# Substitutions in a nanobody against a bacterial nucleotidyltransferase domain

A phenylalanine stood out on the helical face of the target, a bacterial polymerase beta nucleotidyltransferase domain-containing protein. Leucines, isoleucines and a histidine shared the site, along with charged residues of both signs. The binder was a 112-residue nanobody (VHH).

Target sequence: MNKIIYLISTHINIFELFTEVYIFGSIVKNSEFPNDIDLLLVYEEYTKEIENEKNIIDEFLATLFKLEIDITLLSEKELMQTNFLEKISFNYQKLK

Starting binder: EVQLVESGGGLVQAGGSLRLSCVASGIINDDDPLAWYRQPPGNERDWVATIAGEYTMYADSVKGRFTVSRDNAKNTLYLQMNSLEPEDTATYYCWDVETLIWGQGTLVTVSS

Predicted starting complex, target first:
Amino acid sequence: MNKIIYLISTHINIFELFTEVYIFGSIVKNSEFPNDIDLLLVYEEYTKEIENEKNIIDEFLATLFKLEIDITLLSEKELMQTNFLEKISFNYQKLK
Amino acid sequence: EVQLVESGGGLVQAGGSLRLSCVASGIINDDDPLAWYRQPPGNERDWVATIAGEYTMYADSVKGRFTVSRDNAKNTLYLQMNSLEPEDTATYYCWDVETLIWGQGTLVTVSS
């Protein structure tokens, strides 16, 4: 199992405020040495708490992996409206 | 190079407290992530807590009862365990996330 995916999955409870979590980008495309970790976090309603939790997750994972974390935040409505998952060619792994 | 040694385990009554220590030998950076895992008898190892820089994260089963901390001057990781339950009975291991090195473990037994 990929170490990054294993550790994010071990810590999945850090995403309790989000309804869906996806990892995509170079790690899913079998990059040997990813330069960053791309995450999509999906929420129901935007709040200050969602923003604060996203920042905590960013800093924690960046420290854990010593890599840049690129977080995309979308509401459930925005996820449907933008067709984001189609635009990344369904190259993702759903973690939650 | 990095070697991890746990201590502080023992027998404790339900509702009691213990503090575990994990001493790291070798060169370890202040920001290097360290974790606690536990292996209940007859079961797989389960994640307990992680410290990475100033951030601490906990498994749901231990939130509010356990606290992970580190003393960088002593190269020591701590796990303060309060309100212990029989389900907390396990061998507790510290783990260096970067090197994947495990300690030898320390046994905690919580009796009812």

All structures and binding outcomes here came from computation, and none was measured. Numbering is sequential along each chain and follows no antibody scheme. Each variant was built on and compared with the parent sequence, meaning the best design up to that point.

## 1. Pro33→Asn

In this binder, Pro33→Asn reduced predicted binding. The CDR1 proline had rested against target Leu64. Asparagine kept that contact and hydrogen-bonded to the backbone of target Thr63 and Leu64, while binder Tyr37 and Ala52 gained contacts with target Thr10 and Leu64, respectively. However, binder Asp32 lost its salt bridge to target Lys66, which may have outweighed the gains in this background.

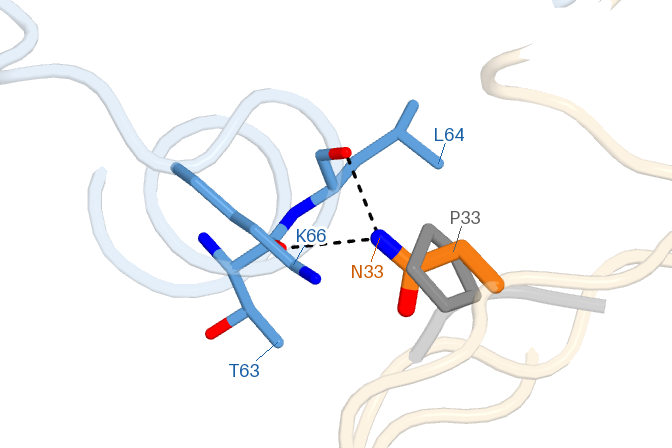
Pro33→Asn beside target Thr63, Leu64 and Lys66, with the old side chain gray, the new one orange and target residues blue. These views use one predicted model apiece and draw its polar contacts as dashes; some don't hold up in repeat predictions, and the text doesn't count them.

## 2. Thr50→Asp

Introduced into this binder, Thr50→Asp was a major setback for predicted binding. The CDR2 threonine had hydrogen-bonded to target His11 and lain against both His11 and Phe60. The variant could not be placed reliably, perhaps because a carboxylate is costly to shield from water beside the phenylalanine ring.

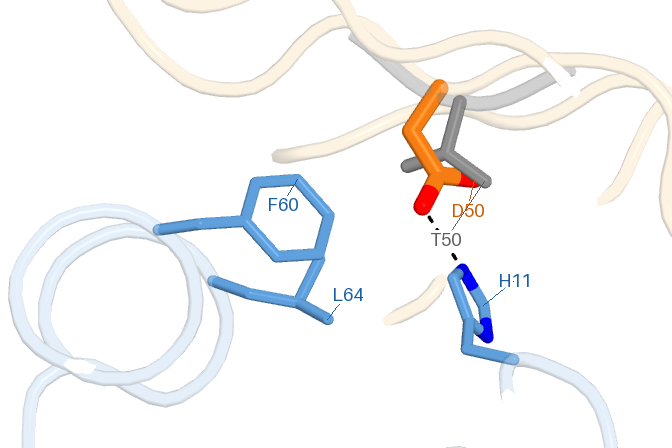
Thr50→Asp with target His11, Phe60 and Leu64.

## 3. Tyr55→Glu

The Tyr55→Glu variant was predicted to bind far less strongly than the parent sequence. The CDR2 tyrosine had covered target Ile56, Glu59 and Phe60, and no dependable complex emerged without it. Glutamate offers less nonpolar surface and was probably repelled by Glu59.

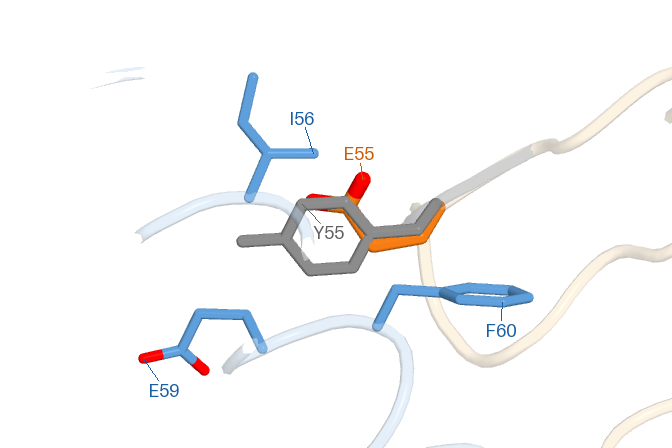
Tyr55→Glu laid onto the earlier design's pose, with target Ile56, Glu59 and Phe60.

## 4. Pro33→Lys + Ala59→Gly + Trp95→Pro + Leu100→Ile

In simulations of the complex, this variant was predicted to bind far less favorably than the parent sequence, and its position was uncertain. Binder Pro33, Trp95 and Leu100 had met target Leu64, Leu7 and Lys3, respectively, while Ala59 only grazed target Asn13. Exchanging a large CDR3 ring for a backbone-constraining proline was one plausible cause, but no substitution was isolated.

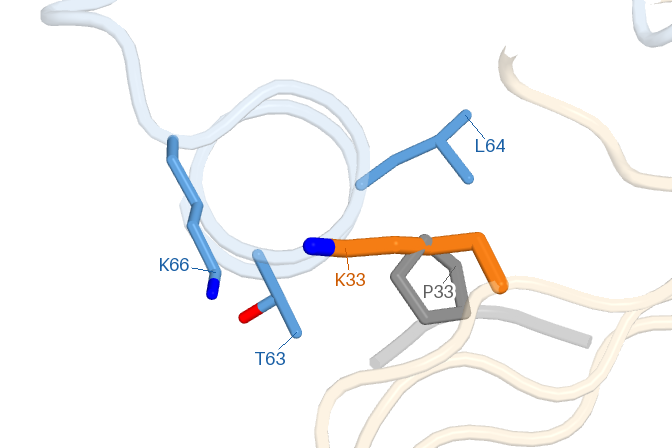
Pro33→Lys with target Thr63, Leu64 and Lys66.

## 5. Asp32→Leu + Gly53→Asp + Tyr58→Phe + Leu100→Val

This variant's computed affinity was much lower than that of the parent sequence, with no trustworthy binding arrangement. Leucine could not replace the salt bridge from binder Asp32 to target Lys66, and Asp53 added charge where glycine had skimmed target Thr63. Binder Tyr58 had bonded through backbone to target Asn13, and Leu100 had touched target Lys3. The four effects could not be separated.

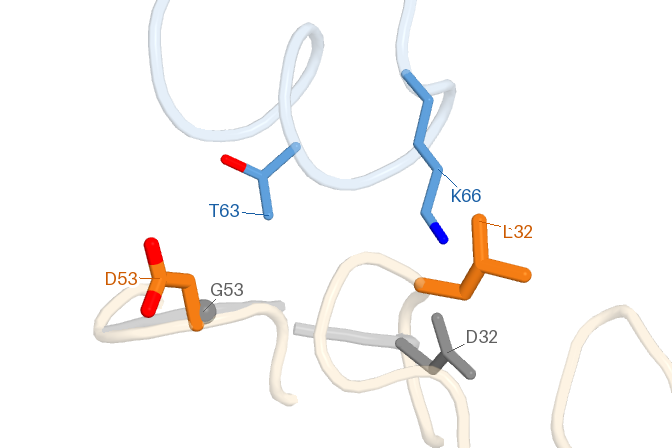
Gly53→Asp and Asp32→Leu laid onto the earlier design's pose, with target Thr63 and Lys66.

## 6. Glu98→Asp

After Glu98→Asp, the predicted affinity was higher. The CDR3 glutamate had lain along target Lys66 and formed a salt bridge with it, and aspartate kept only the bridge. A shorter side chain may have paid less in flexibility to make the same ion pair, though the contacts alone did not explain the gain. This variant became the parent sequence.

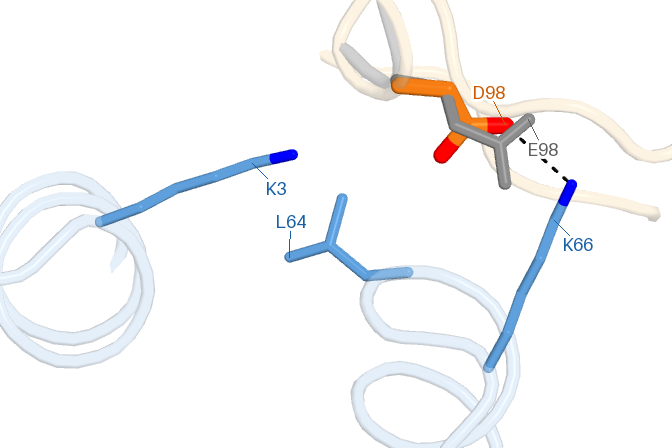
Glu98→Asp with target Lys3, Leu64 and Lys66.

## 7. Tyr55→Leu

In this binder, Tyr55→Leu left predicted binding about unchanged. In the current parent sequence, tyrosine hydrogen-bonded to target Glu59 and leaned on Glu59 and Phe60. Leucine gave up the bond but stayed against both residues, suggesting that nonpolar coverage mattered more than the hydroxyl. Tyrosine was retained.

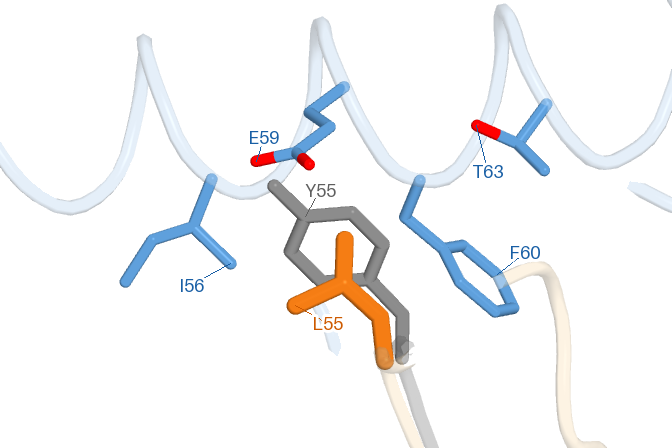
Tyr55→Leu with target Ile56, Glu59, Phe60 and Thr63.

## 8. Pro33→Asn

Introduced into the binder carrying Asp98, Pro33→Asn was an improvement for predicted binding. As in variant 1, asparagine kept proline's contact with target Leu64 and bonded to the Thr63 and Leu64 backbone. Binder Ala52 again reached Leu64, and Asp32 again lost its salt bridge.

This time, binder Asp31 gained a backbone hydrogen bond to target Lys66, and Val97 reached target Leu7. These additions may have tipped the balance, so the substitution's value appeared to depend on its background. Asn33 was carried forward.

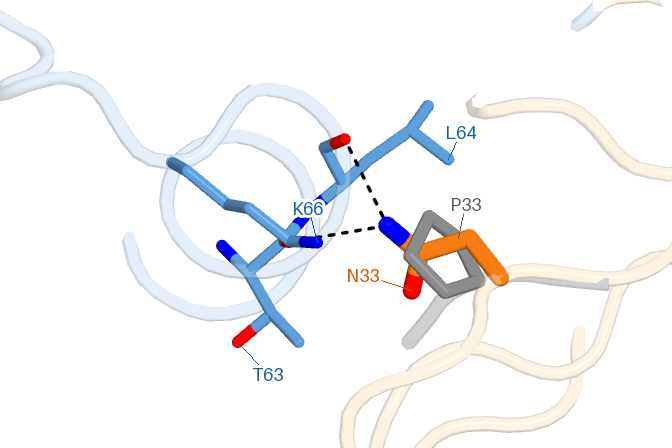
Pro33→Asn with target Thr63, Leu64 and Lys66.

## 9. Val97→Ala

The Val97→Ala variant seemed, as modelled, to bind far less strongly than the parent sequence. The CDR3 valine had touched target Leu7 and Leu64 and made a backbone hydrogen bond to target Lys3. No convincing complex formed with alanine, whose single methyl was probably too small to cover the leucines.

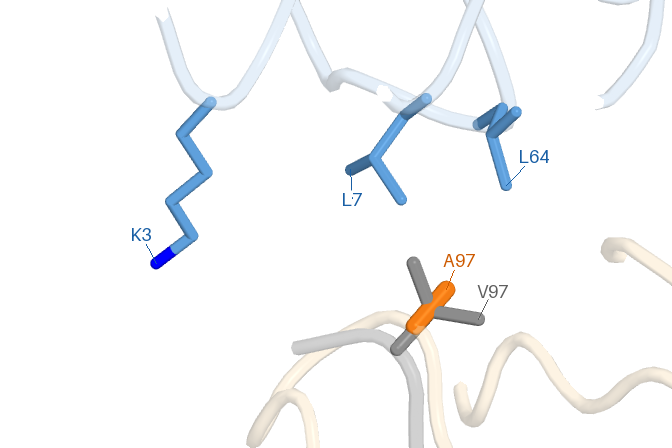
Val97→Ala with target Lys3, Leu7 and Leu64.

## 10. Gly53→Asn

In simulations, the Gly53→Asn variant was predicted to bind less favorably than the parent sequence. Both residues only brushed target Thr63, which binder Tyr55 now also contacted. This did not explain the decline, although the CDR2 turn may have benefited from glycine's backbone freedom.

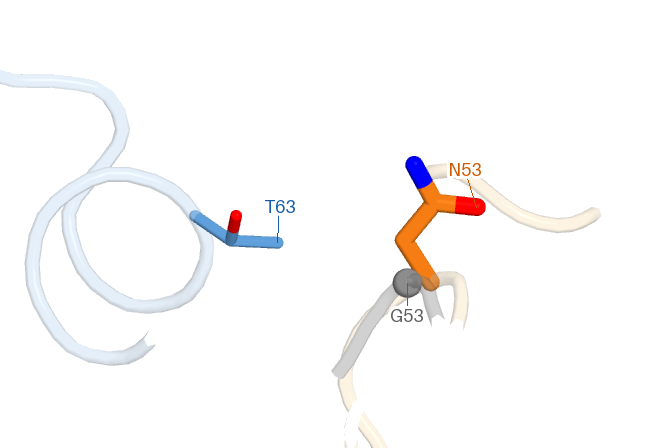
Gly53→Asn with target Thr63.

## 11. Tyr55→Asp

The computed affinity of the Tyr55→Asp variant was far below that of the parent sequence. Tyrosine's contacts with target Glu59 and Phe60 gave way to an unresolved placement. Together with the glutamate and leucine variants, this suggested that the position tolerated losing its ring but not gaining a negative charge near Glu59.

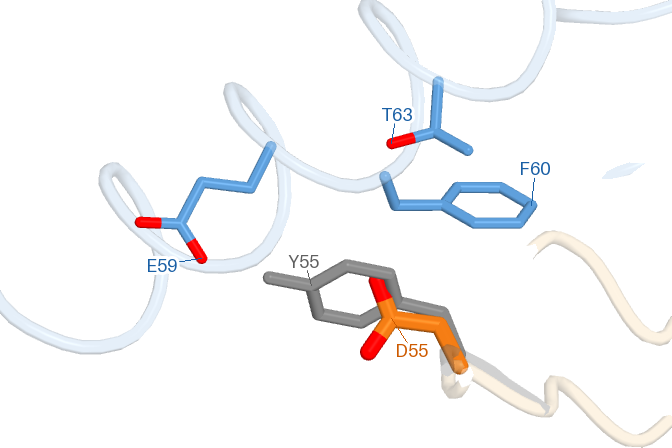
Tyr55→Asp laid onto the earlier design's pose, with target Glu59, Phe60 and Thr63.

## 12. Tyr58→Arg

After Tyr58→Arg, the predicted affinity was much lower. The CDR2 tyrosine had made a backbone hydrogen bond to target Asn13, whereas arginine made no lasting contact. Binder Asp60 also lost its bond to Asn13, Asn33 its bond to target Thr63, and Trp47 its contact with target Thr10. Binder Met57 newly reached target Ile56, and Asp98 target Lys3. Such scattered changes suggested that the binder had shifted on the site.

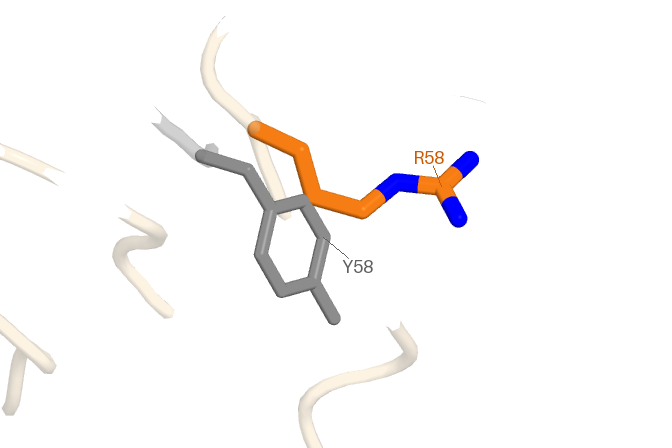
Tyr58→Arg, with no target residue close enough to be drawn.

## 13. Met57→Gly

In this binder, Met57→Gly sharply reduced predicted binding. The CDR2 methionine had spanned target Ile14 and Phe60, and the glycine variant had no credible docking position. Removing the side chain probably left that hydrophobic patch uncovered and may also have loosened the backbone.

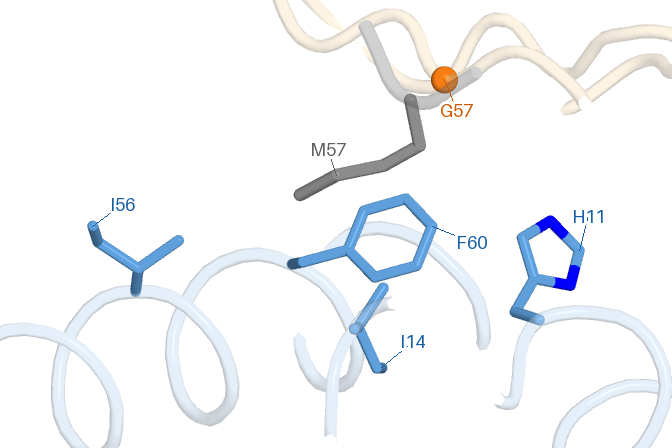
Met57→Gly with target His11, Ile14, Ile56 and Phe60.

## 14. Tyr55→Leu + Met57→Gln + Val97→Ile + Leu100→Asp

Introduced together, these substitutions improved predicted binding. Leu55 again lay against target Glu59 and Phe60 without tyrosine's hydrogen bond. Gln57, similar in length to methionine, still spanned target Ile14 and Phe60.

In CDR3, Ile97 kept the backbone bond to target Lys3 and the contact with Leu7, but no longer met Leu64. Asp100 had only slight contact with Lys3, where leucine had rested, though its charge may have suited the lysine. Binder Trp95 gained contact with Lys3.

Tyr55→Leu had been neutral alone in an earlier background, and the others were never tested singly, so the gain belonged to the set. All four entered the parent sequence.

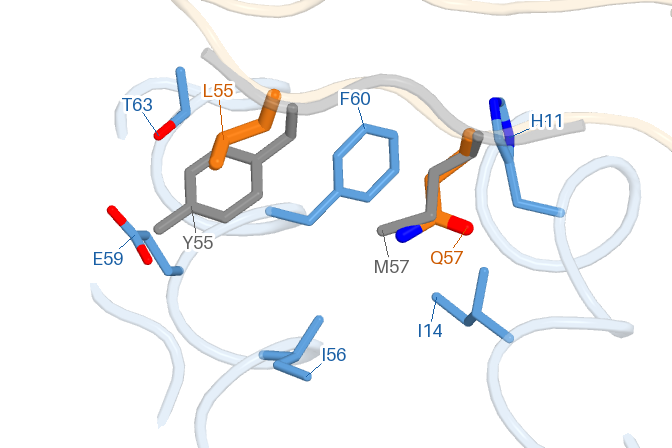
Met57→Gln and Tyr55→Leu with target His11, Ile14, Ile56, Glu59, Phe60 and Thr63.

## 15. Asn29→Asp

As modelled, the Asn29→Asp variant seemed to bind about as strongly as the parent sequence. Neither residue at this CDR1 position engaged the target consistently. A like-charge approach between binder Asp60 and target Glu16 disappeared without evident benefit, and Asn29 stayed.

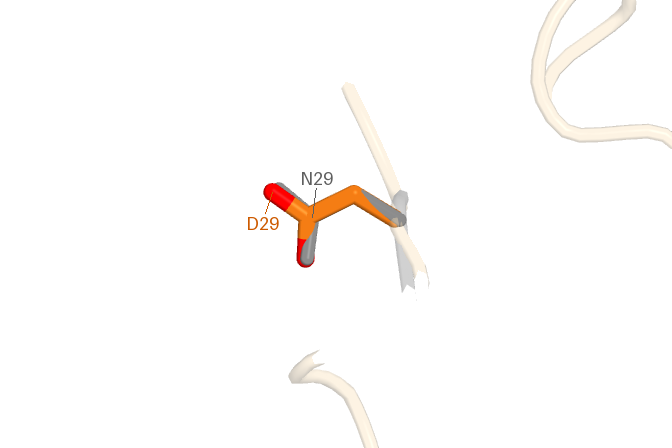
Asn29→Asp, with no target residue near enough to be drawn.

## 16. Asp32→Ile

In simulations, the Asp32→Ile variant was predicted to bind about as favorably as the parent sequence. The aspartate's salt bridge to target Lys66 had already gone with the arrival of Asn33, and isoleucine found no stable contact either. The charge therefore appeared dispensable here, though Asp32 was kept.

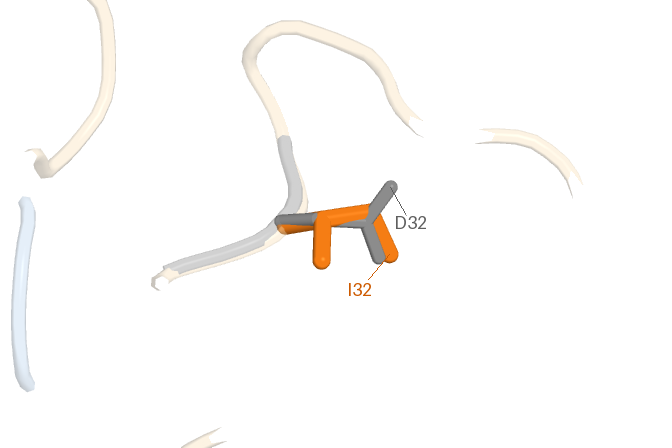
Asp32→Ile, with no target residue within drawing range.

## 17. Ile28→Leu

The computed affinity of the Ile28→Leu variant was essentially that of the parent sequence. Neither isomer held a contact with the target from this CDR1 position, which probably explained the indifference. Ile28 remained.

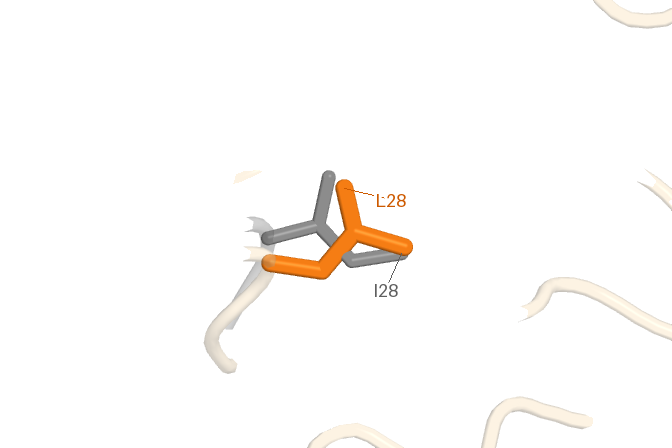
Ile28→Leu, with no target residue close enough to be shown.

## What the target favored

The best design was variant 14, carrying Pro33→Asn + Tyr55→Leu + Met57→Gln + Val97→Ile + Glu98→Asp + Leu100→Asp. Its interface was modelled with confidence, and its predicted binding was far better than that of the starting binder.

Final binder: EVQLVESGGGLVQAGGSLRLSCVASGIINDDDNLAWYRQPPGNERDWVATIAGELTQYADSVKGRFTVSRDNAKNTLYLQMNSLEPEDTATYYCWDIDTDIWGQGTLVTVSS

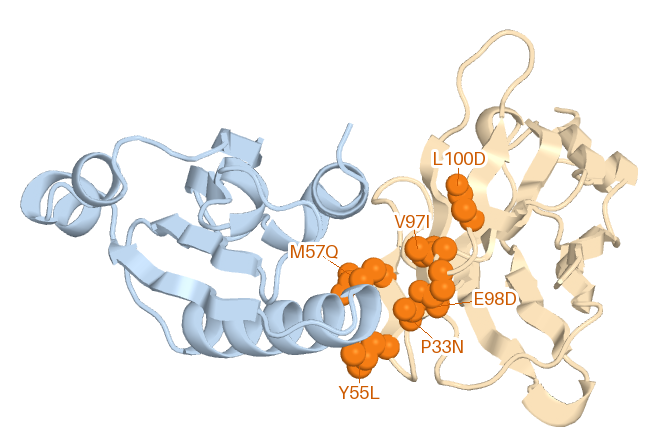
The whole final complex, with the target pale blue, the binder pale orange and side chains that differ from the start as orange spheres.

The predictions favored uncharged CDR2 side chains around target Phe60: threonine at binder position 50, which also bonded to target His11, tyrosine or leucine at 55, and a long side chain at 57, either methionine or, within the final set, glutamine. Binder Ala52 completed that cover. In CDR3, Trp95 and a branched hydrophobic residue at 97 met target Leu7.

Polar contacts surrounded this core. Aspartate was preferred to glutamate at binder position 98 opposite target Lys66, and with it in place, Asn33 was favored, bonding to the target backbone at Thr63 and Leu64. Binder Tyr58 and Asp60 held target Asn13, while framework Tyr37 and Trp47 engaged target Tyr6, Thr10 and His11.

The predictions argued against aspartate at binder position 50, either acid at 55, trimming 57 to glycine or 97 to alanine, arginine at 58, and asparagine in place of Gly53. In the final background, the changes tried at 28, 29 and 32, which lacked lasting target contacts, offered no predicted gain.